# Nanobody substitutions against a thioesterase domain protein

The target is a thioesterase domain-containing protein from an unclassified Candidatus Omnitrophota bacterium, and the sequence may cover just one domain.

Target sequence: MLQVSRPKKVQSATPPVAKLVGFRLVKTGKGTAVCELRTRKEHENTIGLVHGGILCDLSDAAMGFAFLTLLPENRQGVTVEFKINFLKPAYRGDRLRAAAKALSSGKSISYLECEIRNSSGQLVAKAASTCKISQQFA

Starting nanobody, numbered sequentially along its chain: QVQLAESGGGLVQPGGSLRLSCSASGGKFSTYSFGWYRQAPGKQRELVASIFPIGRFYTNYADSVKGRFTISRDNVEKRVYLEMNNLKPEDTAVYYCNAGYGDDEYWGQGTQVTVSS

Structure prediction before any mutation:
Amino acid sequence: MLQVSRPKKVQSATPPVAKLVGFRLVKTGKGTAVCELRTRKEHENTIGLVHGGILCDLSDAAMGFAFLTLLPENRQGVTVEFKINFLKPAYRGDRLRAAAKALSSGKSISYLECEIRNSSGQLVAKAASTCKISQQFA
Amino acid sequence: QVQLAESGGGLVQPGGSLRLSCSASGGKFSTYSFGWYRQAPGKQRELVASIFPIGRFYTNYADSVKGRFTISRDNVEKRVYLEMNNLKPEDTAVYYCNAGYGDDEYWGQGTQVTVSS
């Protein structure tokens, strides 16, 4: 009878979408997370503004990370509802900061919000989501 | 209040390896994010690698160190590590351990890494 044991490695887990879009996680706390994005030409829509989908991805990621701070180490979550309001335009070269926090958390469901602000402190977008704990992964 | 102490710096030849260690005391280690920053003379301090306490540890690396450096943490021993392989002269700097929780941020005193023939 053979048992094969592999050393455990700590894996780098930067999600591929963070590389694709260019945002990064910069801060976490209890039920909170902050992501940053420096916008570039590839983020523009056809009229030269940062595409709304970029702001969706940034805020959804920030809220997802905030939710993960409330979960046990080996649990994952999924977003079941997301909405966003686009309040001011964003432009190429902006430094956008998405600050997310959980407003209400139960055993399996949390409600979160996220504010995206530019370097002048202006509110560019406001998002909210509902996240739930998914099946445990071992 | 968290106190951080780095160790493992030193002089190494190009292509060599070092392992930096950061011990953390105070606070609740498992809830903190950690990072390694470096500062060369005349340059701004820059992020080298970070590790966040979410899911199965989320990590970030500077492009200049990706594939060569690995950040890790041990919640039992309350230590953070930076495994540095294939070192280059441009990696010469003082390396600082950083810890964060919400708006709170803590820094170690730094450890010198010198890569020179």
């Amino acid at each position: 009878m053979l048992q094969v044991s592999r050393p455990k490695k700590v894996q780098s887990a930067t999600p591929p979408v963070a590389k694709l879009v260019g945002f990064r996680l910069v801060k976490t706390g209890k039920g909170t997370a902050v992501c940053e994005l420096r916008t570039r030409k590839e983020h523009e829509n056809t009229i030269g503004l940062v595409h709304g989908g970029i702001l969706c991805d940034l805020s959804d990621a920030a809220m997802g990370f905030a939710f993960l701070t409330l979960l046990p180490e080996n649990r994952q979550g999924v977003t079941v509802e997301f909405k966003i309001n686009f309040l001011k335009p964003a432009y190429r070269g902006d430094r956008l900061r998405a600050a997310a926090k959980a407003l209400s958390s139960g055993k399996s469901i949390s409600y979160l919000e996220c504010e995206i602000r530019n370097s002048s402190g202006q509110l560019v977008a406001k998002a909210a989501s509902t996240c739930k704990i998914s099946q445990q992964f071992a | 209040q968290v106190q951080l102490a780095e160790s493992g710096g030193g002089l190494v030849q190009p292509g060599g390896s070092l392992r930096l260690s950061c011990s953390a005391s105070g606070g609740k280690f498992s809830t903190y994010s950690f990072g390694w920053y470096r500062q060369a003379p005349g340059k701004q301090r820059e992020l080298v690698a970070s590790i966040f306490p979410i899911g199965r540890f989320y990590t970030n690396y500077a492009d200049s160190v990706k594939g060569r450096f690995t950040i890790s943490r041990d919640n039992v021993e309350k230590r953070v590590y930076l495994e540095m392989n294939n070192l280059k002269p441009e990696d010469t700097a003082v390396y600082y351990c950083n810890a964060g929780y919400g708006d709170d941020e803590y820094w170690g005193q730094g450890t010198q890494v010198t890569v020179s023939s």

The target's site includes a strand running from Arg24 to Gly29, a largely hydrophobic helical patch at Phe65, Leu68 and Thr69, and a loop carrying Thr14 and Pro15.

All structures here are predicted, and the binding outcomes are computed from them rather than measured. Each variant makes one substitution in the baseline, the best nanobody up to that point.

## Glutamine in place of Ile54

Is the nanobody predicted to bind worse with glutamine here?

Result: Yes, it binds worse in the model. Ile54, in CDR2, rests against target Leu25, Phe65, Leu68 and Thr69. Glutamine only grazes Leu68, Thr69 and Glu73, and the pose shifts. A polar amide probably suits this greasy patch poorly, and Ile54 stays.

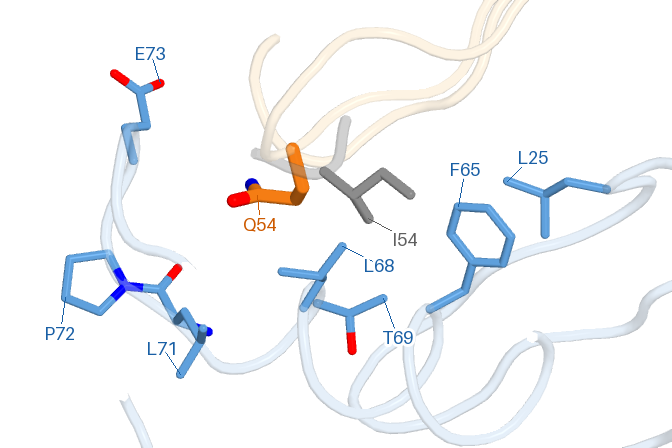
Glutamine (orange) replaces Ile54 (gray), with target residues including Leu25, Phe65 and Leu68 in blue. Only one of the repeated predictions is pictured each time, with dashes for its possible hydrogen bonds; a bond that most other predictions lack is treated as absent in the text.

## Tyrosine in place of Ser33

Is this substitution predicted to enhance affinity, reduce it or be neutral?

Result: Affinity-enhancing, as predicted. Ser33, in CDR1, just brushes target Thr28, whereas tyrosine lies against Lys27 and Thr28. The added packing may outweigh the loss of a salt bridge between nanobody Asp103 and target Lys27. Tyr33 joins the baseline.

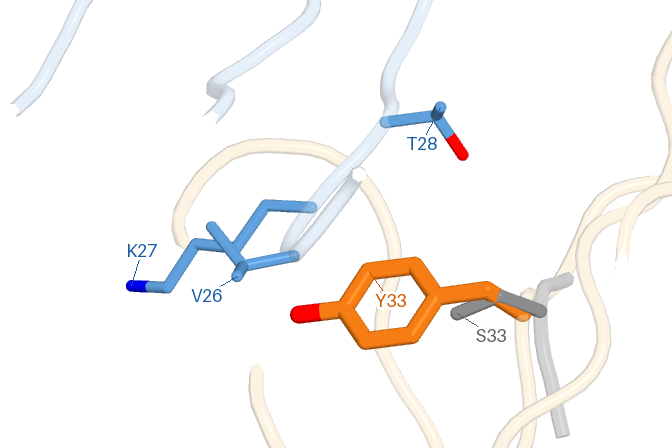
Tyrosine replaces Ser33 beside target Val26, Lys27 and Thr28.

## Tyrosine in place of Phe57

Would this variant be expected to bind better or worse than the baseline?

Result: Neither; predicted binding is about the same. Phe57, in CDR2, skims target Lys9, Gln11 and Ala13, and tyrosine skims Ser12 and Ala13. The added hydroxyl seems to find little to do, so Phe57 stays.

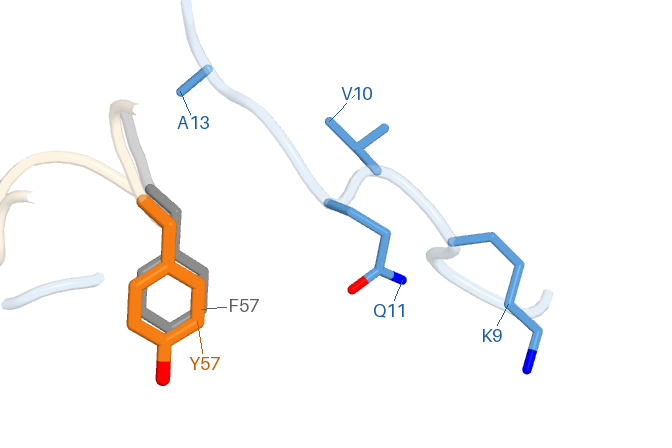
Tyrosine replaces Phe57 near target Lys9, Gln11 and Ala13.

## Aspartate in place of Tyr101

Would aspartate make the modelled complex more or less stable?

Result: Less stable in the model. Tyr101, in CDR3, sits against target Gly29 and Lys30. The shorter, charged aspartate makes only glancing contact with these and Thr28, forming no salt bridge to the lysine. Lost packing is the likely cost, and Tyr101 stays.

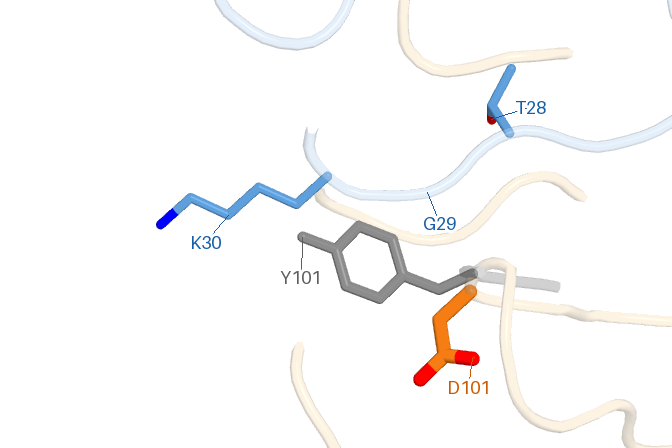
Aspartate replaces Tyr101 near target Thr28, Gly29 and Lys30.

## Leucine in place of Tyr101

Is predicted binding worse with leucine than with tyrosine?

Result: No, it is about the same. Leucine gives up target Lys30 but still covers Gly29. Taken with aspartate, this suggests that nonpolar bulk over Gly29 matters more than a ring. The baseline keeps Tyr101.

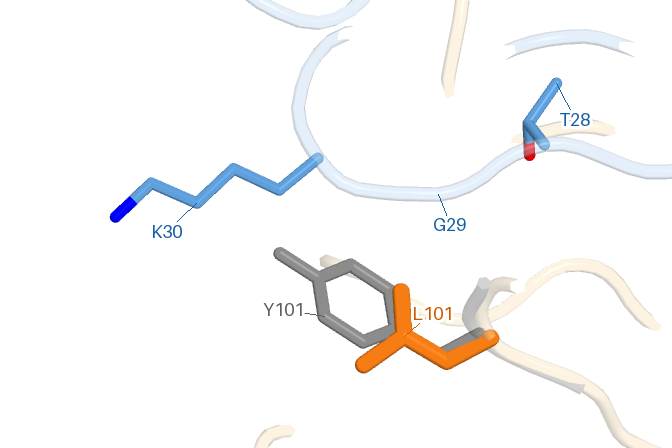
Leucine replaces Tyr101 near target Thr28, Gly29 and Lys30.

## Methionine in place of Tyr58

How would you categorise this substitution's predicted effect on affinity?

Result: Affinity-neutral in the model. Tyr58, in CDR2, meets target Thr14, Pro15, Leu25 and Phe65. Flexible, hydrophobic methionine retains all but Thr14, which apparently suffices. Tyr58 stays.

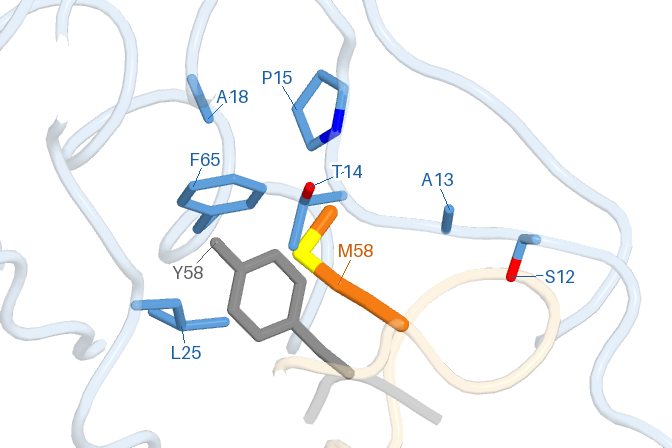
Methionine replaces Tyr58 among target Thr14, Pro15, Leu25 and Phe65.

## Aspartate in place of Arg56

Should this variant bind better or worse than the baseline in the model?

Result: Neither; the prediction is about the same. Arg56, in CDR2, lightly touches target Val10, while aspartate settles against Gln11. Neither forms a salt bridge, which may be why reversing the charge matters little. Arg56 stays.

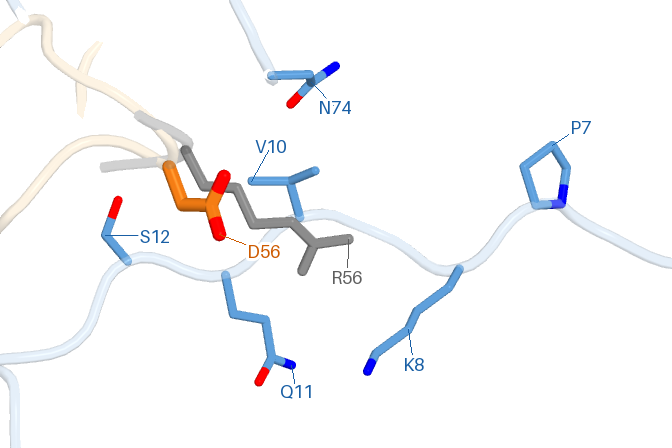
Aspartate replaces Arg56 near target Val10 and Gln11.

## Glycine in place of Arg56

With glycine here, would the predicted complex be more or less stable?

Result: About equally stable, as modelled. Arginine's slight contact with target Val10 gives way to equally faint ones with Val10, Gln11 and Glu73. The side chain appears dispensable, but the baseline is unchanged.

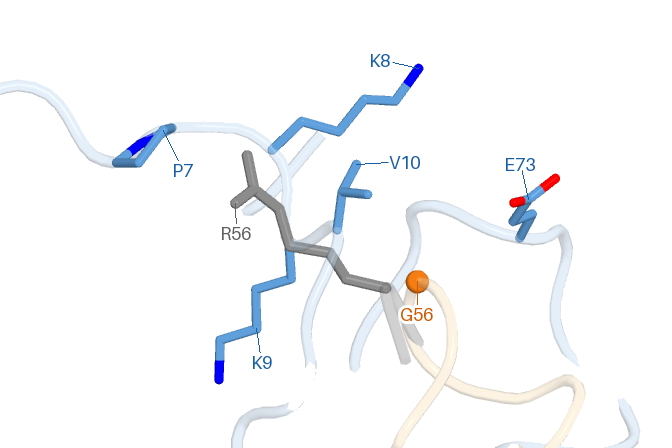
Glycine replaces Arg56 near target Val10 and Glu73.

## Arginine in place of Phe52

Does arginine make the nanobody a worse predicted binder?

Result: Yes, far worse in the model. Phe52, in CDR2, lies along the target strand from Leu25 to Thr28. With arginine, the nanobody cannot be placed reliably, so its contacts are unknown. A positive charge beside target Leu25, Val26 and Lys27 is plausibly a poor substitute for the ring. Phe52 stays.

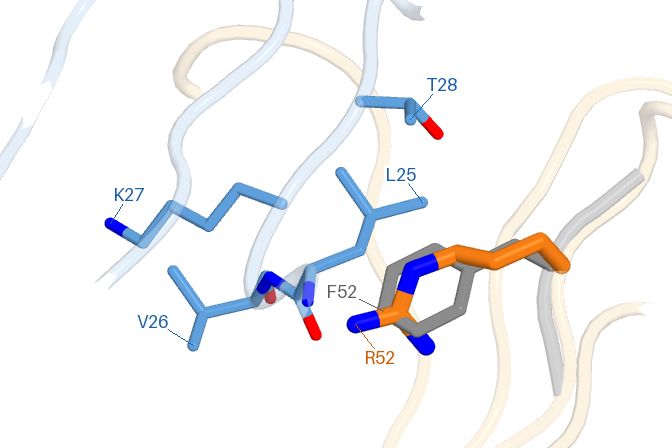
Arginine replaces Phe52 beside target Leu25 to Thr28, with the variant laid onto the baseline's pose.

## Proline in place of Gly100

Is proline computed to be affinity-enhancing, affinity-reducing or neutral?

Result: Strongly affinity-reducing, as computed. Gly100, in CDR3, only grazes target Thr28, and the proline variant has no trustworthy pose. That slight contact cannot explain the loss, but proline's rigid backbone may distort the loop that presents nanobody Tyr101 and Gly102. Gly100 stays.

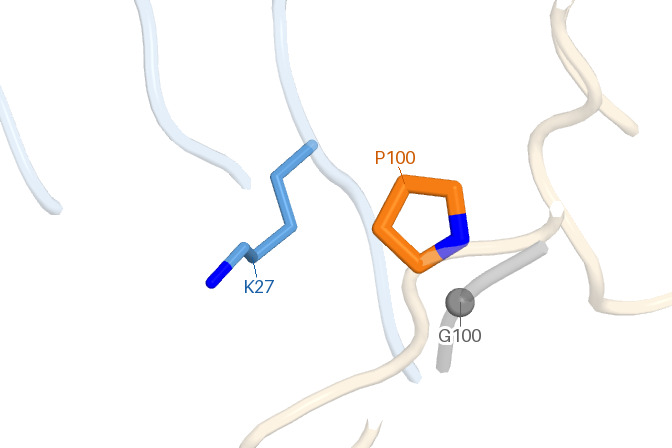
Proline replaces Gly100 near target Lys27.

## Tryptophan in place of Phe52

Would tryptophan give better or worse predicted binding than the baseline?

Result: Far worse than the baseline in the model. Tryptophan meets the same target residues as phenylalanine, Leu25 to Thr28, so the contacts leave the drop unexplained. Since arginine also fares badly, the position may demand a close match in shape. Phe52 stays.

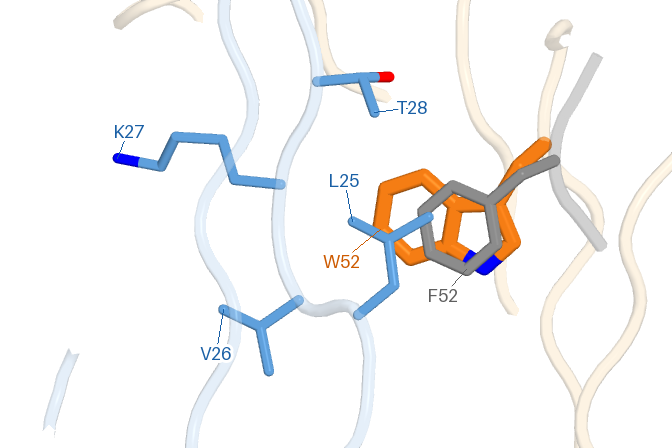
Tryptophan replaces Phe52 beside target Leu25 to Thr28.

## Leucine in place of Gly102

Would leucine here make the computed complex more or less stable?

Result: Less stable, by prediction. Leucine keeps this CDR3 position's backbone hydrogen bond with the backbone of target Thr28 and adds packing against Gly29 and Thr32. Elsewhere, nanobody Phe57 meets target Ser12, nanobody Tyr58 hydrogen-bonds to target Leu25's backbone, and the Asp103 salt bridge returns. These gains do not explain the outcome; perhaps the loop needs glycine's flexibility. Gly102 stays.

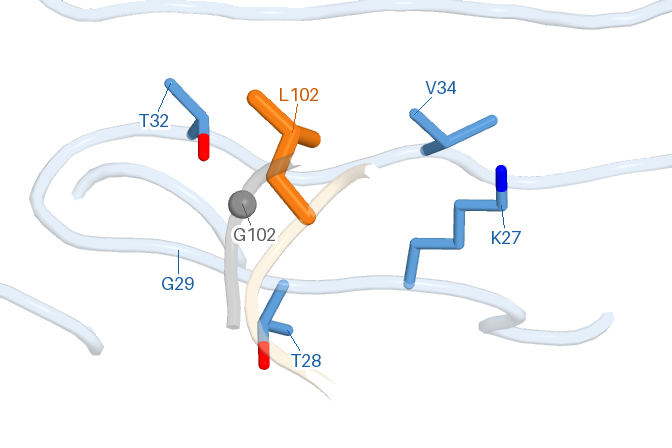
Leucine replaces Gly102 near target Thr28, Gly29 and Thr32.

## Alanine in place of Gly55

Is the alanine variant expected to bind worse than the baseline?

Result: No, predicted binding is about the same. Gly55, in CDR2, brushes target Glu73, and alanine brushes Leu68. Nanobody Phe57 also gains a backbone hydrogen bond to target Ser12. A methyl group probably buries too little surface to matter, and Gly55 stays.

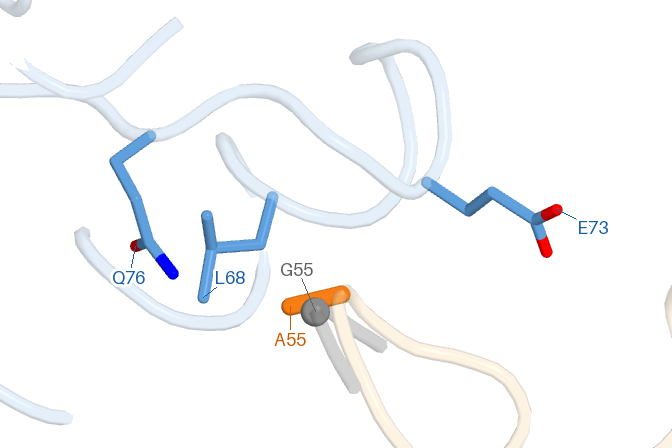
Alanine replaces Gly55 near target Leu68 and Glu73.

## Leucine in place of Gly55

Does the model class leucine as affinity-enhancing, affinity-reducing or neutral?

Result: Affinity-enhancing in the model. Where glycine hardly reaches target Glu73, leucine nestles against Pro15, Phe65 and Leu68. Nanobody Tyr58 also gains a hydrogen bond to target Leu25's backbone. The longer side chain likely covers hydrophobic surface that alanine cannot. Leu55 joins the baseline.

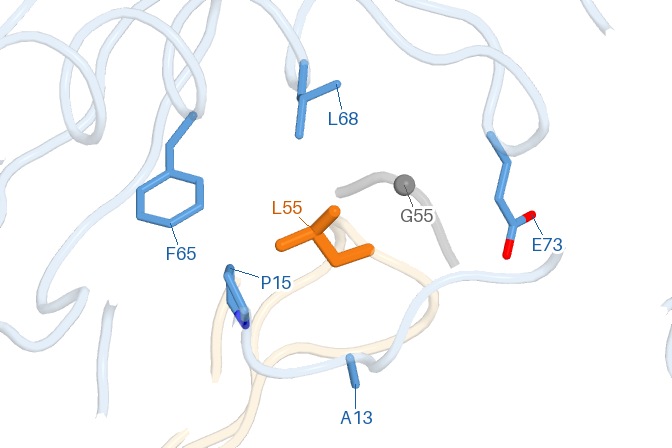
Leucine replaces Gly55 beside target Pro15, Phe65 and Leu68.

## Valine in place of Tyr58

Would the valine variant be predicted to bind better or worse?

Result: Neither; it is about the same in the model. Valine still meets target Thr14 and Leu25, but loses Pro15, Phe65 and the hydrogen bond to Leu25. As with methionine, nonpolar contact with Leu25 seems enough. Tyr58 stays.

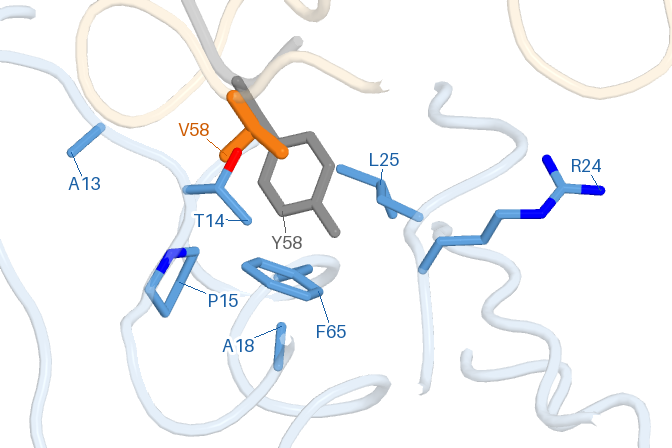
Valine replaces Tyr58 near target Thr14, Pro15, Leu25 and Phe65.

## Alanine in place of Tyr33

With alanine here, would the modelled complex be more or less stable?

Result: About equally stable, by prediction. Tyrosine's packing against target Lys27 and Thr28 shrinks to a light touch on Thr28, while nanobody Asp103 regains its salt bridge to Lys27. The two interactions may trade off, though that does not explain tyrosine's earlier advantage over serine, which also allowed the bridge. Tyr33 stays.

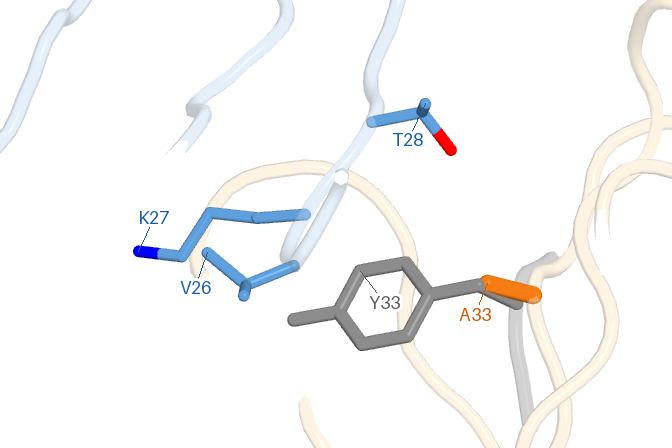
Alanine replaces Tyr33 beside target Val26, Lys27 and Thr28.

## The resulting nanobody and what the predictions favor

The best design carries tyrosine in place of Ser33 and leucine in place of Gly55. Its interface is confidently modelled, and it is predicted to bind far better than the starting nanobody.

Final sequence: QVQLAESGGGLVQPGGSLRLSCSASGGKFSTYYFGWYRQAPGKQRELVASIFPILRFYTNYADSVKGRFTISRDNVEKRVYLEMNNLKPEDTAVYYCNAGYGDDEYWGQGTQVTVSS

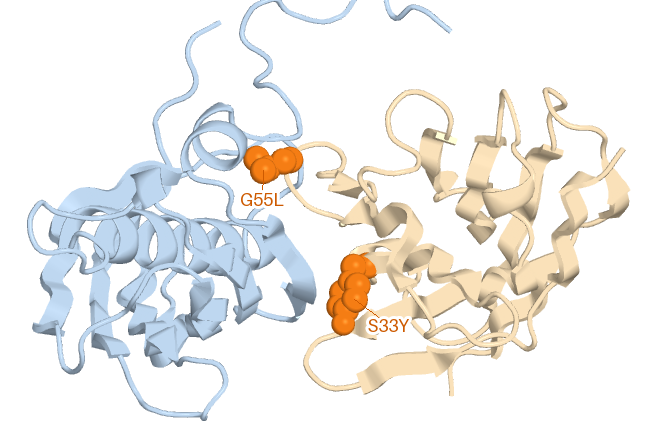
The whole final complex shows the target in pale blue, the nanobody in pale orange, and Tyr33 and Leu55 as orange spheres.

The predictions favor hydrophobic side chains over the target's Pro15, Leu25, Phe65 and Leu68, supplied by nanobody Ile54, Leu55 and position 58, which accepts tyrosine, methionine or valine. Along the target strand, they favor nanobody Phe52 and a bulky, uncharged residue at 101 over target Gly29. Nanobody Asn60 and Gly102 hydrogen-bond to the backbone of target Leu25 and Thr28, respectively.

Nanobody positions 56 and 57 tolerate the changes tried, and once Leu55 is present, position 33 takes tyrosine or alanine. The predictions argue against glutamine at 54, aspartate at 101, arginine or tryptophan at 52, and replacing Gly100 with proline or Gly102 with leucine. Added bulk appears most useful where it reaches the target's hydrophobic patch, and extra contacts alone do not ensure better predicted binding.